# Design review: a minibinder for a Variovorax leucine-responsive regulatory protein

The binder covered a surface made of an exposed strand, the helical stretch beside it and a few loop residues. The surface belonged to the leucine-responsive regulatory protein of Variovorax, a transcriptional regulator of the Lrp/AsnC family. All structures and effects on binding described here were computational predictions, and none was measured.

Target sequence: MKTGTLDRIDQCILAALQADASLQNQTLAERVNLSPSACLKRVQRLRRAGVIRQEVAILDAARVGFPVLVISRVSLRSTAREAIQAFERKVQALPQVLQCHCVAGETDFVLVICARSLPEYQAFAQQQLGDALELKSYSSDVVLSTTKFTTQLPLDTARPAGA

Starting binder, 91 residues: MIEIDVSASEDVEVEVEVDGFTITVSDIRYERTRSGYLSVDVLITVRSPDGRLGIFFRGAELDDDDEAEVEVVFRDGDRKVSETFVFRFRD

Co-folded model of the target and the binder:
């Protein structure tokens, strides 16, 4: 049974697609030196295996009406399995929460949250973080600016030296 | 450390200056959870000497002494403020 190791051509395909998922298969095949059919088979395998998890547009949040971005650190009153699972289920249902990470450290979770305005975020925090979840505490910091955002992973597509 | 004593019926706003930064504590809201714990939610803003604005929301359960402690840290260049606020609930 093969361990699912990605070869260099797979990594080149992934690098191209994570930079521009709208590439036509023929263009992609040319870039990685495969026939169109061989390239398509590789892409289909990568999708079926879940290496390509999804393909989505990335929006400019401010231009579509979400100029407020907030990093929130959350401490639960209880870290029992049931309480953690209840928090995770609640967060899954909150569309304002863009990311939720269980972390090692002084707090239990780190959330990335969007809002249309500061008053909207305040109401969300009071209703959804404070009252509804009965947390021990939450600490929300409004993002001043985002210097870098990318979904691209630094894949190793370079040929080895001396190859 | 700055202590803020408010009753649930008071609408209090506190402004302090620390190292050239202006810190405003406002929208202080105490509420009782379904489990019977008392908590506080607060808005804290920090204006640097150069006019940069930091915006923070804090929520915390009050302890057995009806107190909660929250902290903000804000940096502007080489200058930094770190301040802790203690909220005490009074009837």
């Amino acid at each position: 049974m093969k361990t699912g190791t990605l070869d260099r051509i797979d990594q080149c395909i992934l690098a191209a697609l994570q930079a521009d998922a709208s590439l036509q298969n023929q263009t992609l095949a040319e870039r990685v030196n495969l026939s169109p059919s061989a390239c398509l088979k590789r892409v289909q395998r990568l999708r079926r295996a879940g290496v390509i998890r999804q393909e989505v547009a990335i929006l400019d949040a401010a231009r579509v009406g979400f100029p407020v971005l907030v990093i929130s650190r959350v401490s639960l009153r209880s870290t029992a399995r049931e309480a953690i699972q209840a928090f995770e289920r609640k967060v899954q249902a909150l569309p304002q929460v863009l990311q939720c990470h269980c972390v090692a450290g002084e707090t239990d979770f780190v959330l990335v949250i969007c809002a249309r305005s500061l008053p909207e975020y305040q109401a969300f925090a009071q209703q959804q973080l404070g009252d509804a979840l009965e947390l021990k505490s939450y600490s929300s910091d409004v993002v001043l600016s985002t210097t870098k955002f990318t979904t691209q992973l630094p894949l190793d597509t370079a040929r080895p030296a001396g190859a | 450390m700055i202590e803020i004593d408010v009753s649930a019926s008071e609408d209090v706003e506190v402004e302090v200056e620390v190292d050239g930064f202006t810190i405003t504590v406002s929208d202080i809201r105490y509420e009782r959870t379904r489990s019977g714990y008392l908590s506080v939610d607060v808005l804290i803003t920090v204006r640097s000497p150069d006019g940069r604005l930091g915006i923070f929301f804090r929520g915390a359960e009050l302890d057995d002494d009806d107190e909660a402690e929250v902290e903000v840290v804000f940096r502007d260049g080489d200058r930094k403020v770190s301040e802790t606020f203690v909220f005490r609930f009074r009837d």

In the starting model, binder residues 55 to 61 ran alongside the target strand from Lys136 to Val142, pairing with it through backbone hydrogen bonds. Neighbouring binder strands faced the target's helical stretch from Leu118 to Ala132 and its loop residue Arg77. Each candidate was made from the working design, the best one up to that point, and compared with it.

## The paired strand and the helix beside it

Swapping in I55F was predicted to leave a far weaker binder. Binder Ile55, at one end of the paired strand, had rested against target Leu118 and Val142 while hydrogen bonding to the Val142 backbone. The phenylalanine candidate could not be placed reliably on the target. An aromatic ring may have been too bulky here, though there were no dependable contacts to confirm it.

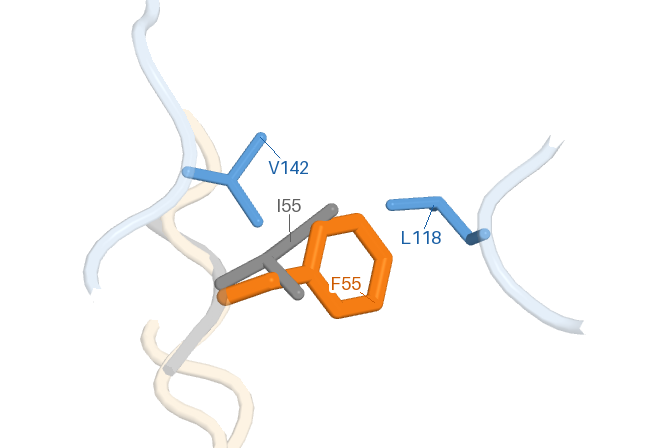
I55F near target Leu118 and Val142, with the variant laid onto the earlier design's pose, the old side chain in gray, the new one in orange and target residues in blue. Here and below, any dashes link polar atoms that lie close in one sampled model; a bond that most other predictions lack is treated as absent in the text.

For T33Y+D41I, the prediction was much looser binding. Binder Thr33 had only grazed target Arg77 and Glu134, whereas tyrosine reached Gly130 and Asp131 and hydrogen bonded to the latter's backbone. On the adjacent binder strand, Ile41 added contact with target Gln122 but could not make the aspartate's hydrogen bond to Tyr138. Binder Ser35 also lost its bond to Glu134. The added contacts evidently did not compensate, but the pair left each edit's share unclear.

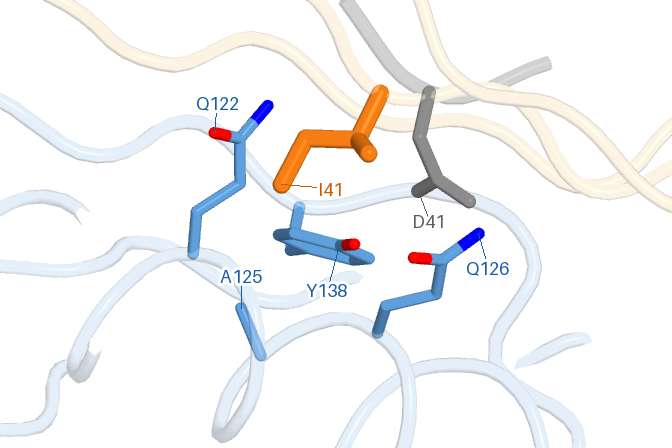
D41I with target Gln122, Ala125, Gln126 and Tyr138.

With R52H+F56T, the modelled complex seemed far more loosely bound. Binder Arg52 had been only marginally in reach of target Leu144, and Phe56 had lain against Asp141. No trustworthy binding arrangement emerged for the candidate, so contacts could not explain the result or separate the edits.

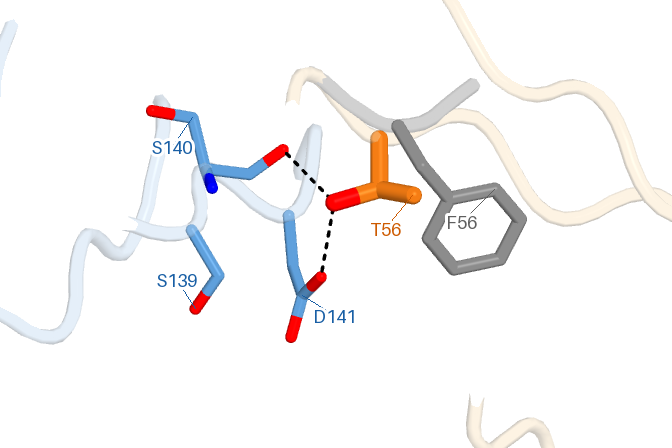
F56T with target Ser139, Ser140 and Asp141.

Candidate D41L+R58A showed a large loss in predicted affinity. Binder Leu41 stayed against target Gln126 and Tyr138 but gave up the hydrogen bond to the tyrosine. On the paired strand, Arg58 had formed a salt bridge with target Asp141 and hydrogen bonds to Ser139 and the Ser140 backbone, all beyond the ability of alanine. Binder Arg34 gained a salt bridge with Asp131, while Ile55 slipped away from Leu118. Either edit could have been costly.

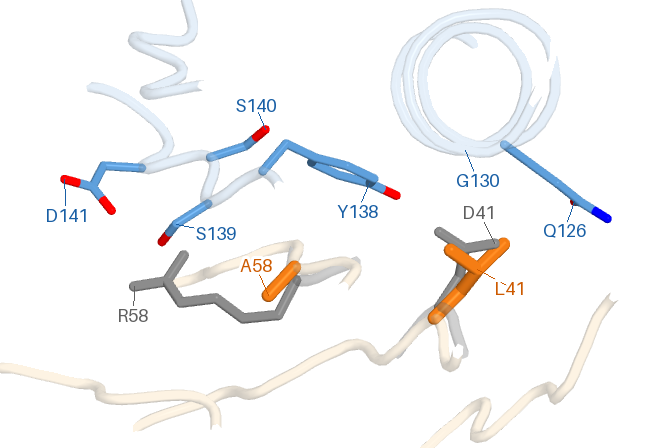
D41L+R58A with target Gln126, Tyr138, Ser139, Ser140 and Asp141.

Following I55S, computed binding was sharply reduced. Binder Ser55 kept the backbone bond and side-chain contact with target Val142 but no longer reached Leu118, and binder Glu61 lost its side-chain contact with Lys136. A small polar residue probably left this hydrophobic patch poorly covered. Together with the phenylalanine result, this suggested that position 55 needed a nonpolar side chain of moderate size.

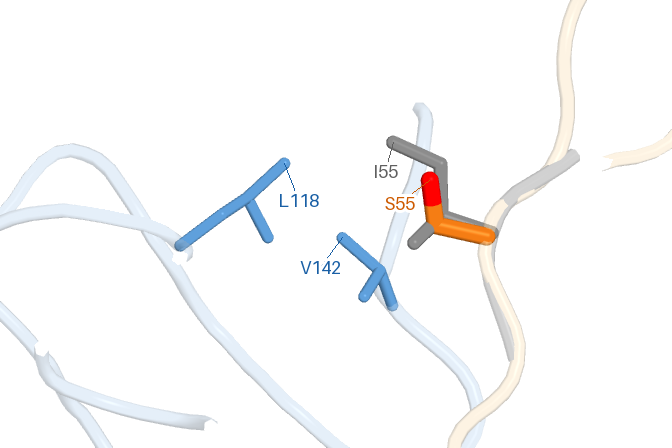
I55S with target Leu118 and Val142.

## Around target Asp131 and along the strand

The model estimated that E31R boosted binding. Binder Glu31, on a strand facing the helical stretch, had put a negative charge close to target Asp131. Arginine replaced that pairing with a salt bridge, and also lay against Gly130 and hydrogen bonded to its backbone. Exchanging repulsion for attraction was the likely reason for the gain. This candidate became the working design.

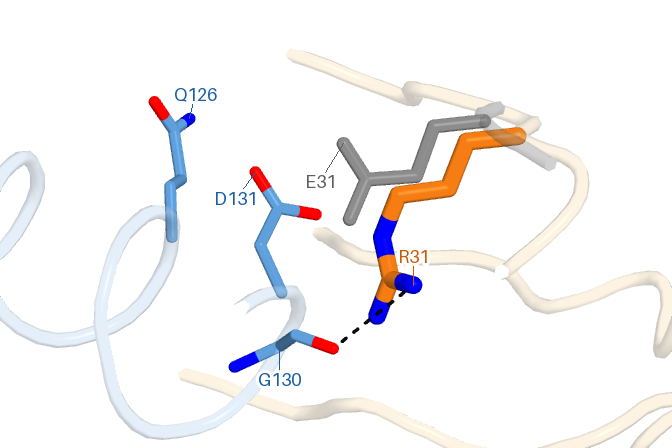
E31R with target Gln126, Gly130 and Asp131.

Swapping in I55V+R58F was expected to leave an about equally good binder. Binder Val55, branched and nonpolar like isoleucine, preserved the contacts with target Leu118 and Val142. Phe58 lay against Ser139 but gave up the arginine's hydrogen bonds and its salt bridge to Asp141. Those polar links therefore appeared dispensable, at least with a large side chain in their place. The working design stayed as it was.

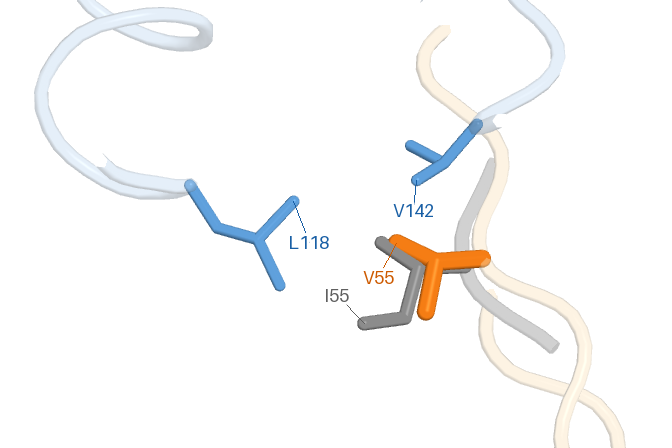
I55V with target Leu118 and Val142.

For F56S+G59H, the prediction was far looser binding. Binder Ser56 traded the ring's contact with target Asp141 for hydrogen bonds to that residue and the Ser140 backbone. His59 retained the glycine's backbone bond to Tyr138 and brought a side chain against Tyr138 and Gly130. Meanwhile, binder Arg31 lost its hold on Gly130, and Asp41 its hydrogen bond to Tyr138. The histidine may have crowded these neighbours, although the serine could also have contributed.

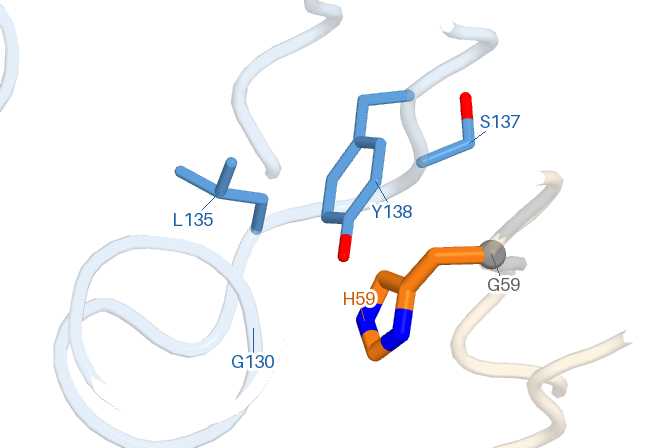
G59H with target Gly130, Leu135, Ser137 and Tyr138.

With R58F+A60R, the modelled complex seemed more tightly bound. Binder Phe58 again kept only the contact with target Ser139. Ala60 had scarcely reached Lys136 and Ser137, but arginine stretched along Ser137 and hydrogen bonded to Ser139 and the Tyr138 backbone. Since R58F had brought no gain alongside I55V, Arg60 was the more plausible source of the improvement, though it was never tried alone. Both edits joined E31R in the working design.

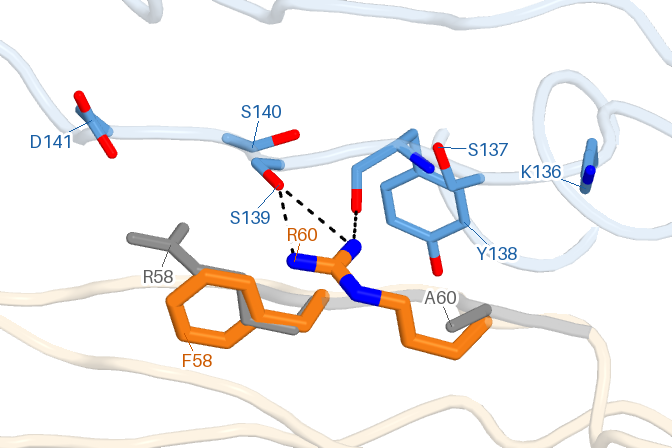
R58F+A60R with the target strand from Lys136 to Asp141.

Candidate F56Y+F57L gave a large drop in computed affinity. Binder Tyr56 sat against target Asp141 much as phenylalanine had. Phe57 had bridged the helix and the strand, touching Tyr121, Gln122 and Val142. Leucine kept the helix contacts and the backbone bond to Ser140 but fell short of Val142. Incomplete filling of this space was a reasonable explanation, without ruling out a cost from the tyrosine.

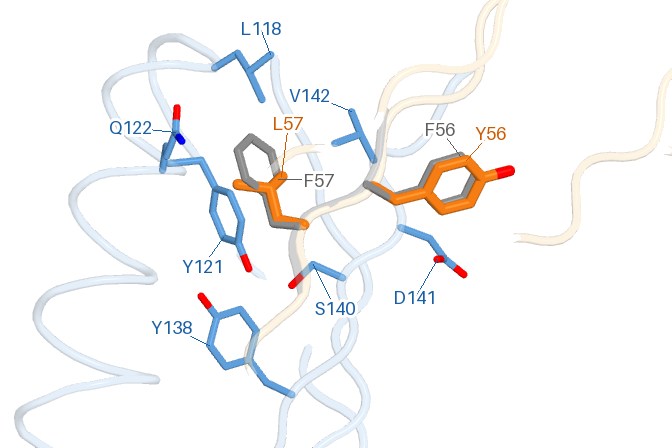
F56Y+F57L with target Leu118, Tyr121, Gln122, Ser140, Asp141 and Val142.

Following S35D+R60Y, predicted binding was greatly reduced. Binder Ser35, in a loop, had hydrogen bonded to target Glu134. Aspartate made no lasting contact, perhaps because the two acids repelled each other. Tyr60 still lay on Ser137 but lacked the arginine's hydrogen bonds to Tyr138 and Ser139, and binder Glu61 lost its salt bridge with Arg77. Both edits removed polar links, so neither could be singled out.

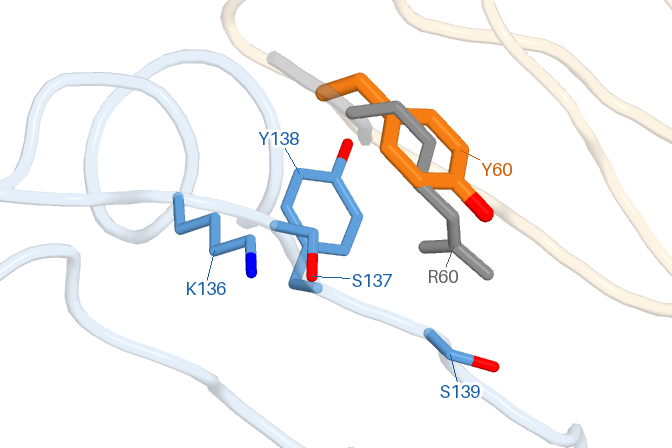
R60Y with target Lys136, Ser137, Tyr138 and Ser139.

The model estimated that G59H alone diminished binding. Binder His59 kept the backbone bond to target Tyr138 and added contacts with Ser137 and Tyr138. However, binder Arg31 came away from Gly130, and Asp41 from Gln126. Both histidine candidates had thus disturbed the same neighbours, suggesting that glycine's lack of a side chain let the surrounding residues sit close to the target.

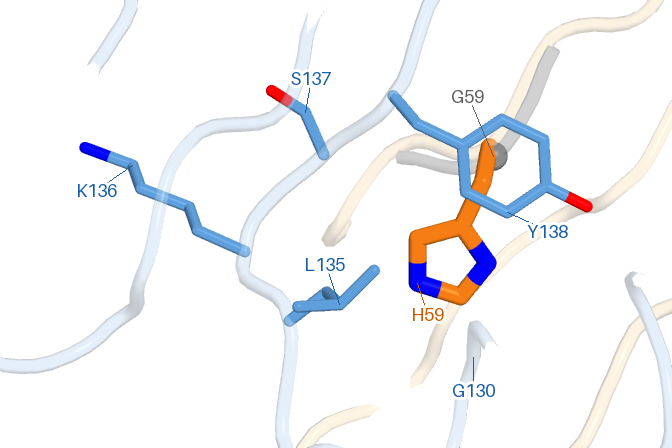
G59H with target Gly130, Leu135, Lys136, Ser137 and Tyr138.

## Target Arg77 and the helix face

Swapping in Y37H+I55V was predicted to leave the binder about as good as the working design. Binder Tyr37 had leaned on target Arg77, and histidine kept that contact while adding a hydrogen bond. Val55 once more reproduced the isoleucine's contacts with Leu118 and Val142. Neither edit was carried forward.

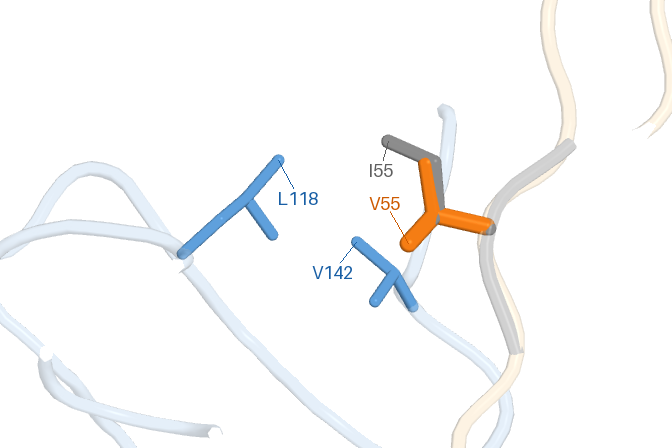
I55V with target Leu118 and Val142.

For Y37H alone, the prediction was binding much like that of the working design, so it was set aside. Binder His37 again touched target Arg77 and hydrogen bonded to it. The extra bond may have been worth little on a loop residue that could also bond to water. The result also implied that I55V had been close to neutral in the previous pair.

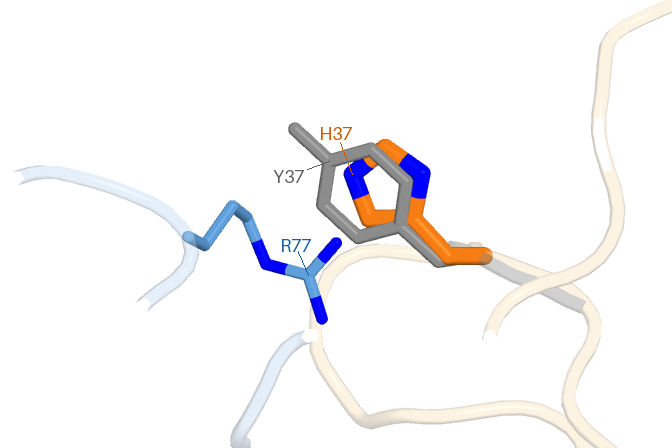
Y37H with target Arg77.

With R29Q, the modelled complex seemed about as tightly bound as before, and the edit was not kept. Binder Arg29 had rested on target Gln126, which the shorter glutamine only brushed. Binder Arg31 also lost its salt bridge with Asp131. That this cost so little hinted that E31R had helped partly by removing a repulsion, whether or not the bridge formed.

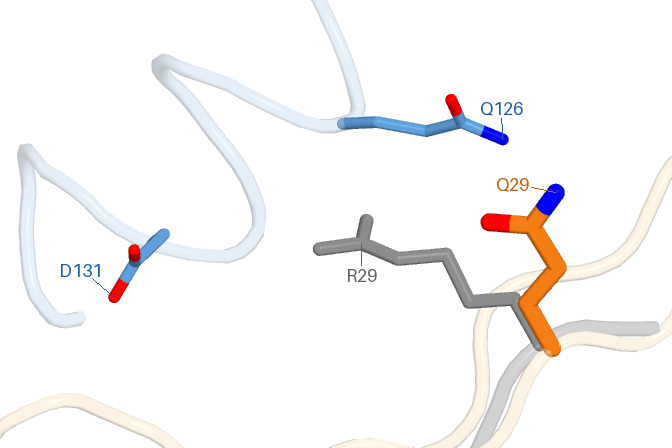
R29Q with target Gln126 and Asp131.

Candidate D41I showed a large loss in predicted affinity. Binder Asp41 had touched target Gln126 and hydrogen bonded to Tyr138, while isoleucine made only glancing contact with these residues and Gly130. Binder Arg29 also left Gln126, and Arg31 lost both Gly130 and Asp131. Isolating the edit showed that it could have accounted for the earlier T33Y+D41I result. Every nonpolar replacement here had lost the Tyr138 bond, and the aspartate may also have helped position the nearby binder arginines.

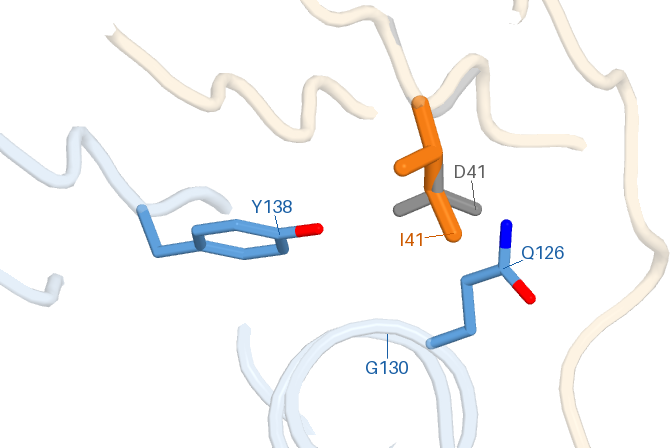
D41I with target Gln126, Gly130 and Tyr138.

Following F57A+E61D, computed binding was strongly reduced. Binder Ala57 kept the backbone bond to target Ser140 but lost the ring's contacts with Tyr121, Gln122 and Val142. Asp61 preserved the glutamate's salt bridge with Arg77 and its contacts with Lys136. Binder Leu43 came against Gln122, and Arg60 lost its bond to Ser139. The missing ring was the likelier cause, consistent with the leucine candidate, though neither replacement was tested alone.

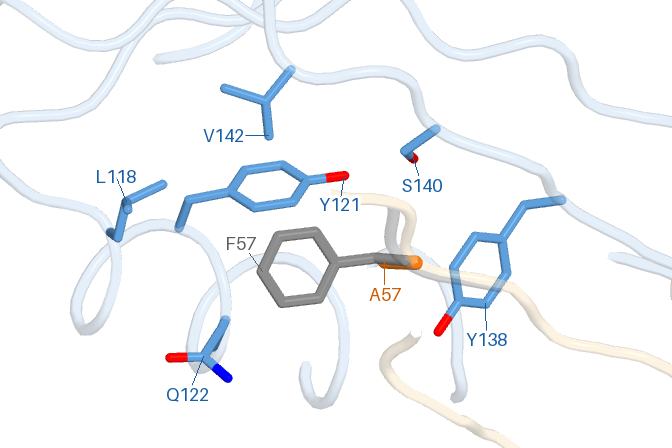
F57A with target Leu118, Tyr121, Gln122, Tyr138, Ser140 and Val142.

The model estimated that S39D did not appreciably change binding. Binder Ser39, on the strand carrying Tyr37, had been at the limit of contact with target Arg77. Aspartate formed a salt bridge with it, and binder Arg34 gained a backbone hydrogen bond to Glu134. Arg77 already had an acidic partner in binder Glu61, which may explain why another added little. The edit was not adopted.

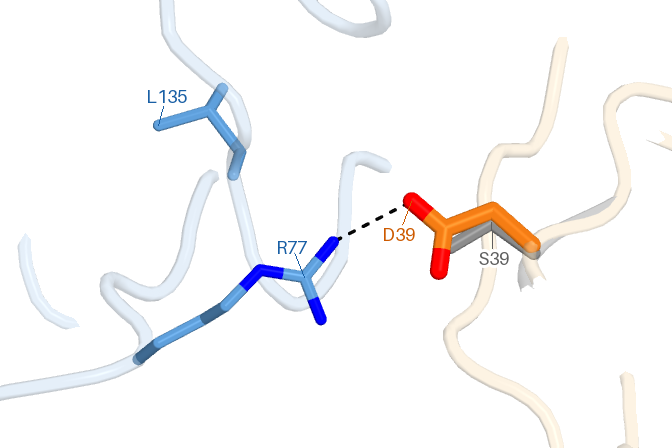
S39D with target Arg77 and Leu135.

## The whole interface

The best design overall carried E31R+R58F+A60R. It was predicted to bind better than the starting binder, and its interface was modelled with confidence.

Final sequence: MIEIDVSASEDVEVEVEVDGFTITVSDIRYRRTRSGYLSVDVLITVRSPDGRLGIFFFGRELDDDDEAEVEVVFRDGDRKVSETFVFRFRD

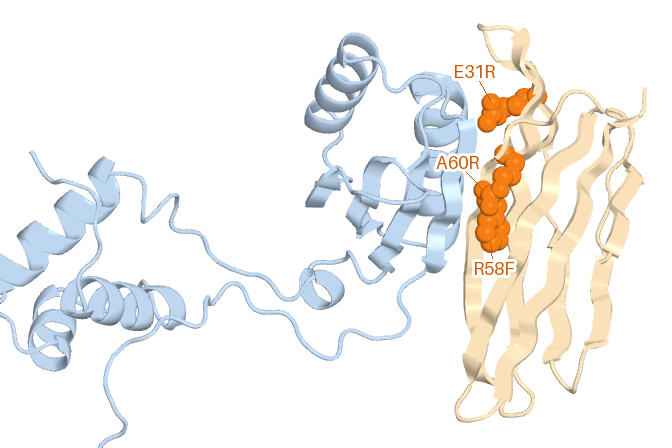
The whole final complex, with the target in pale blue, the binder in pale orange and the side chains that differ from the start as orange spheres.

The predictions favored a binder strand paired with target Lys136 to Val142, with side chains closely fitted to the surface. Binder position 55 suited isoleucine or valine against Leu118 and Val142, and disfavored both serine and phenylalanine. Position 57 appeared to need its phenylalanine among Tyr121, Gln122 and Val142, and position 59 did better as glycine than histidine. Every candidate that replaced Phe56 fared poorly, but always with another edit present.

Among polar positions, the predictions favored binder Asp41 hydrogen bonded to target Tyr138, and arginine at 31 facing Asp131. Arginine at 60, reaching across Ser137 to Ser139, was favored in combination with Phe58. Binder positions 29, 37 and 39 tolerated the edits tried, and extra polar bonds to target Arg77 brought no predicted gain. The models argued against nonpolar residues at binder position 41, acidic residues facing target Asp131 or possibly Glu134, and added bulk that displaced existing contacts.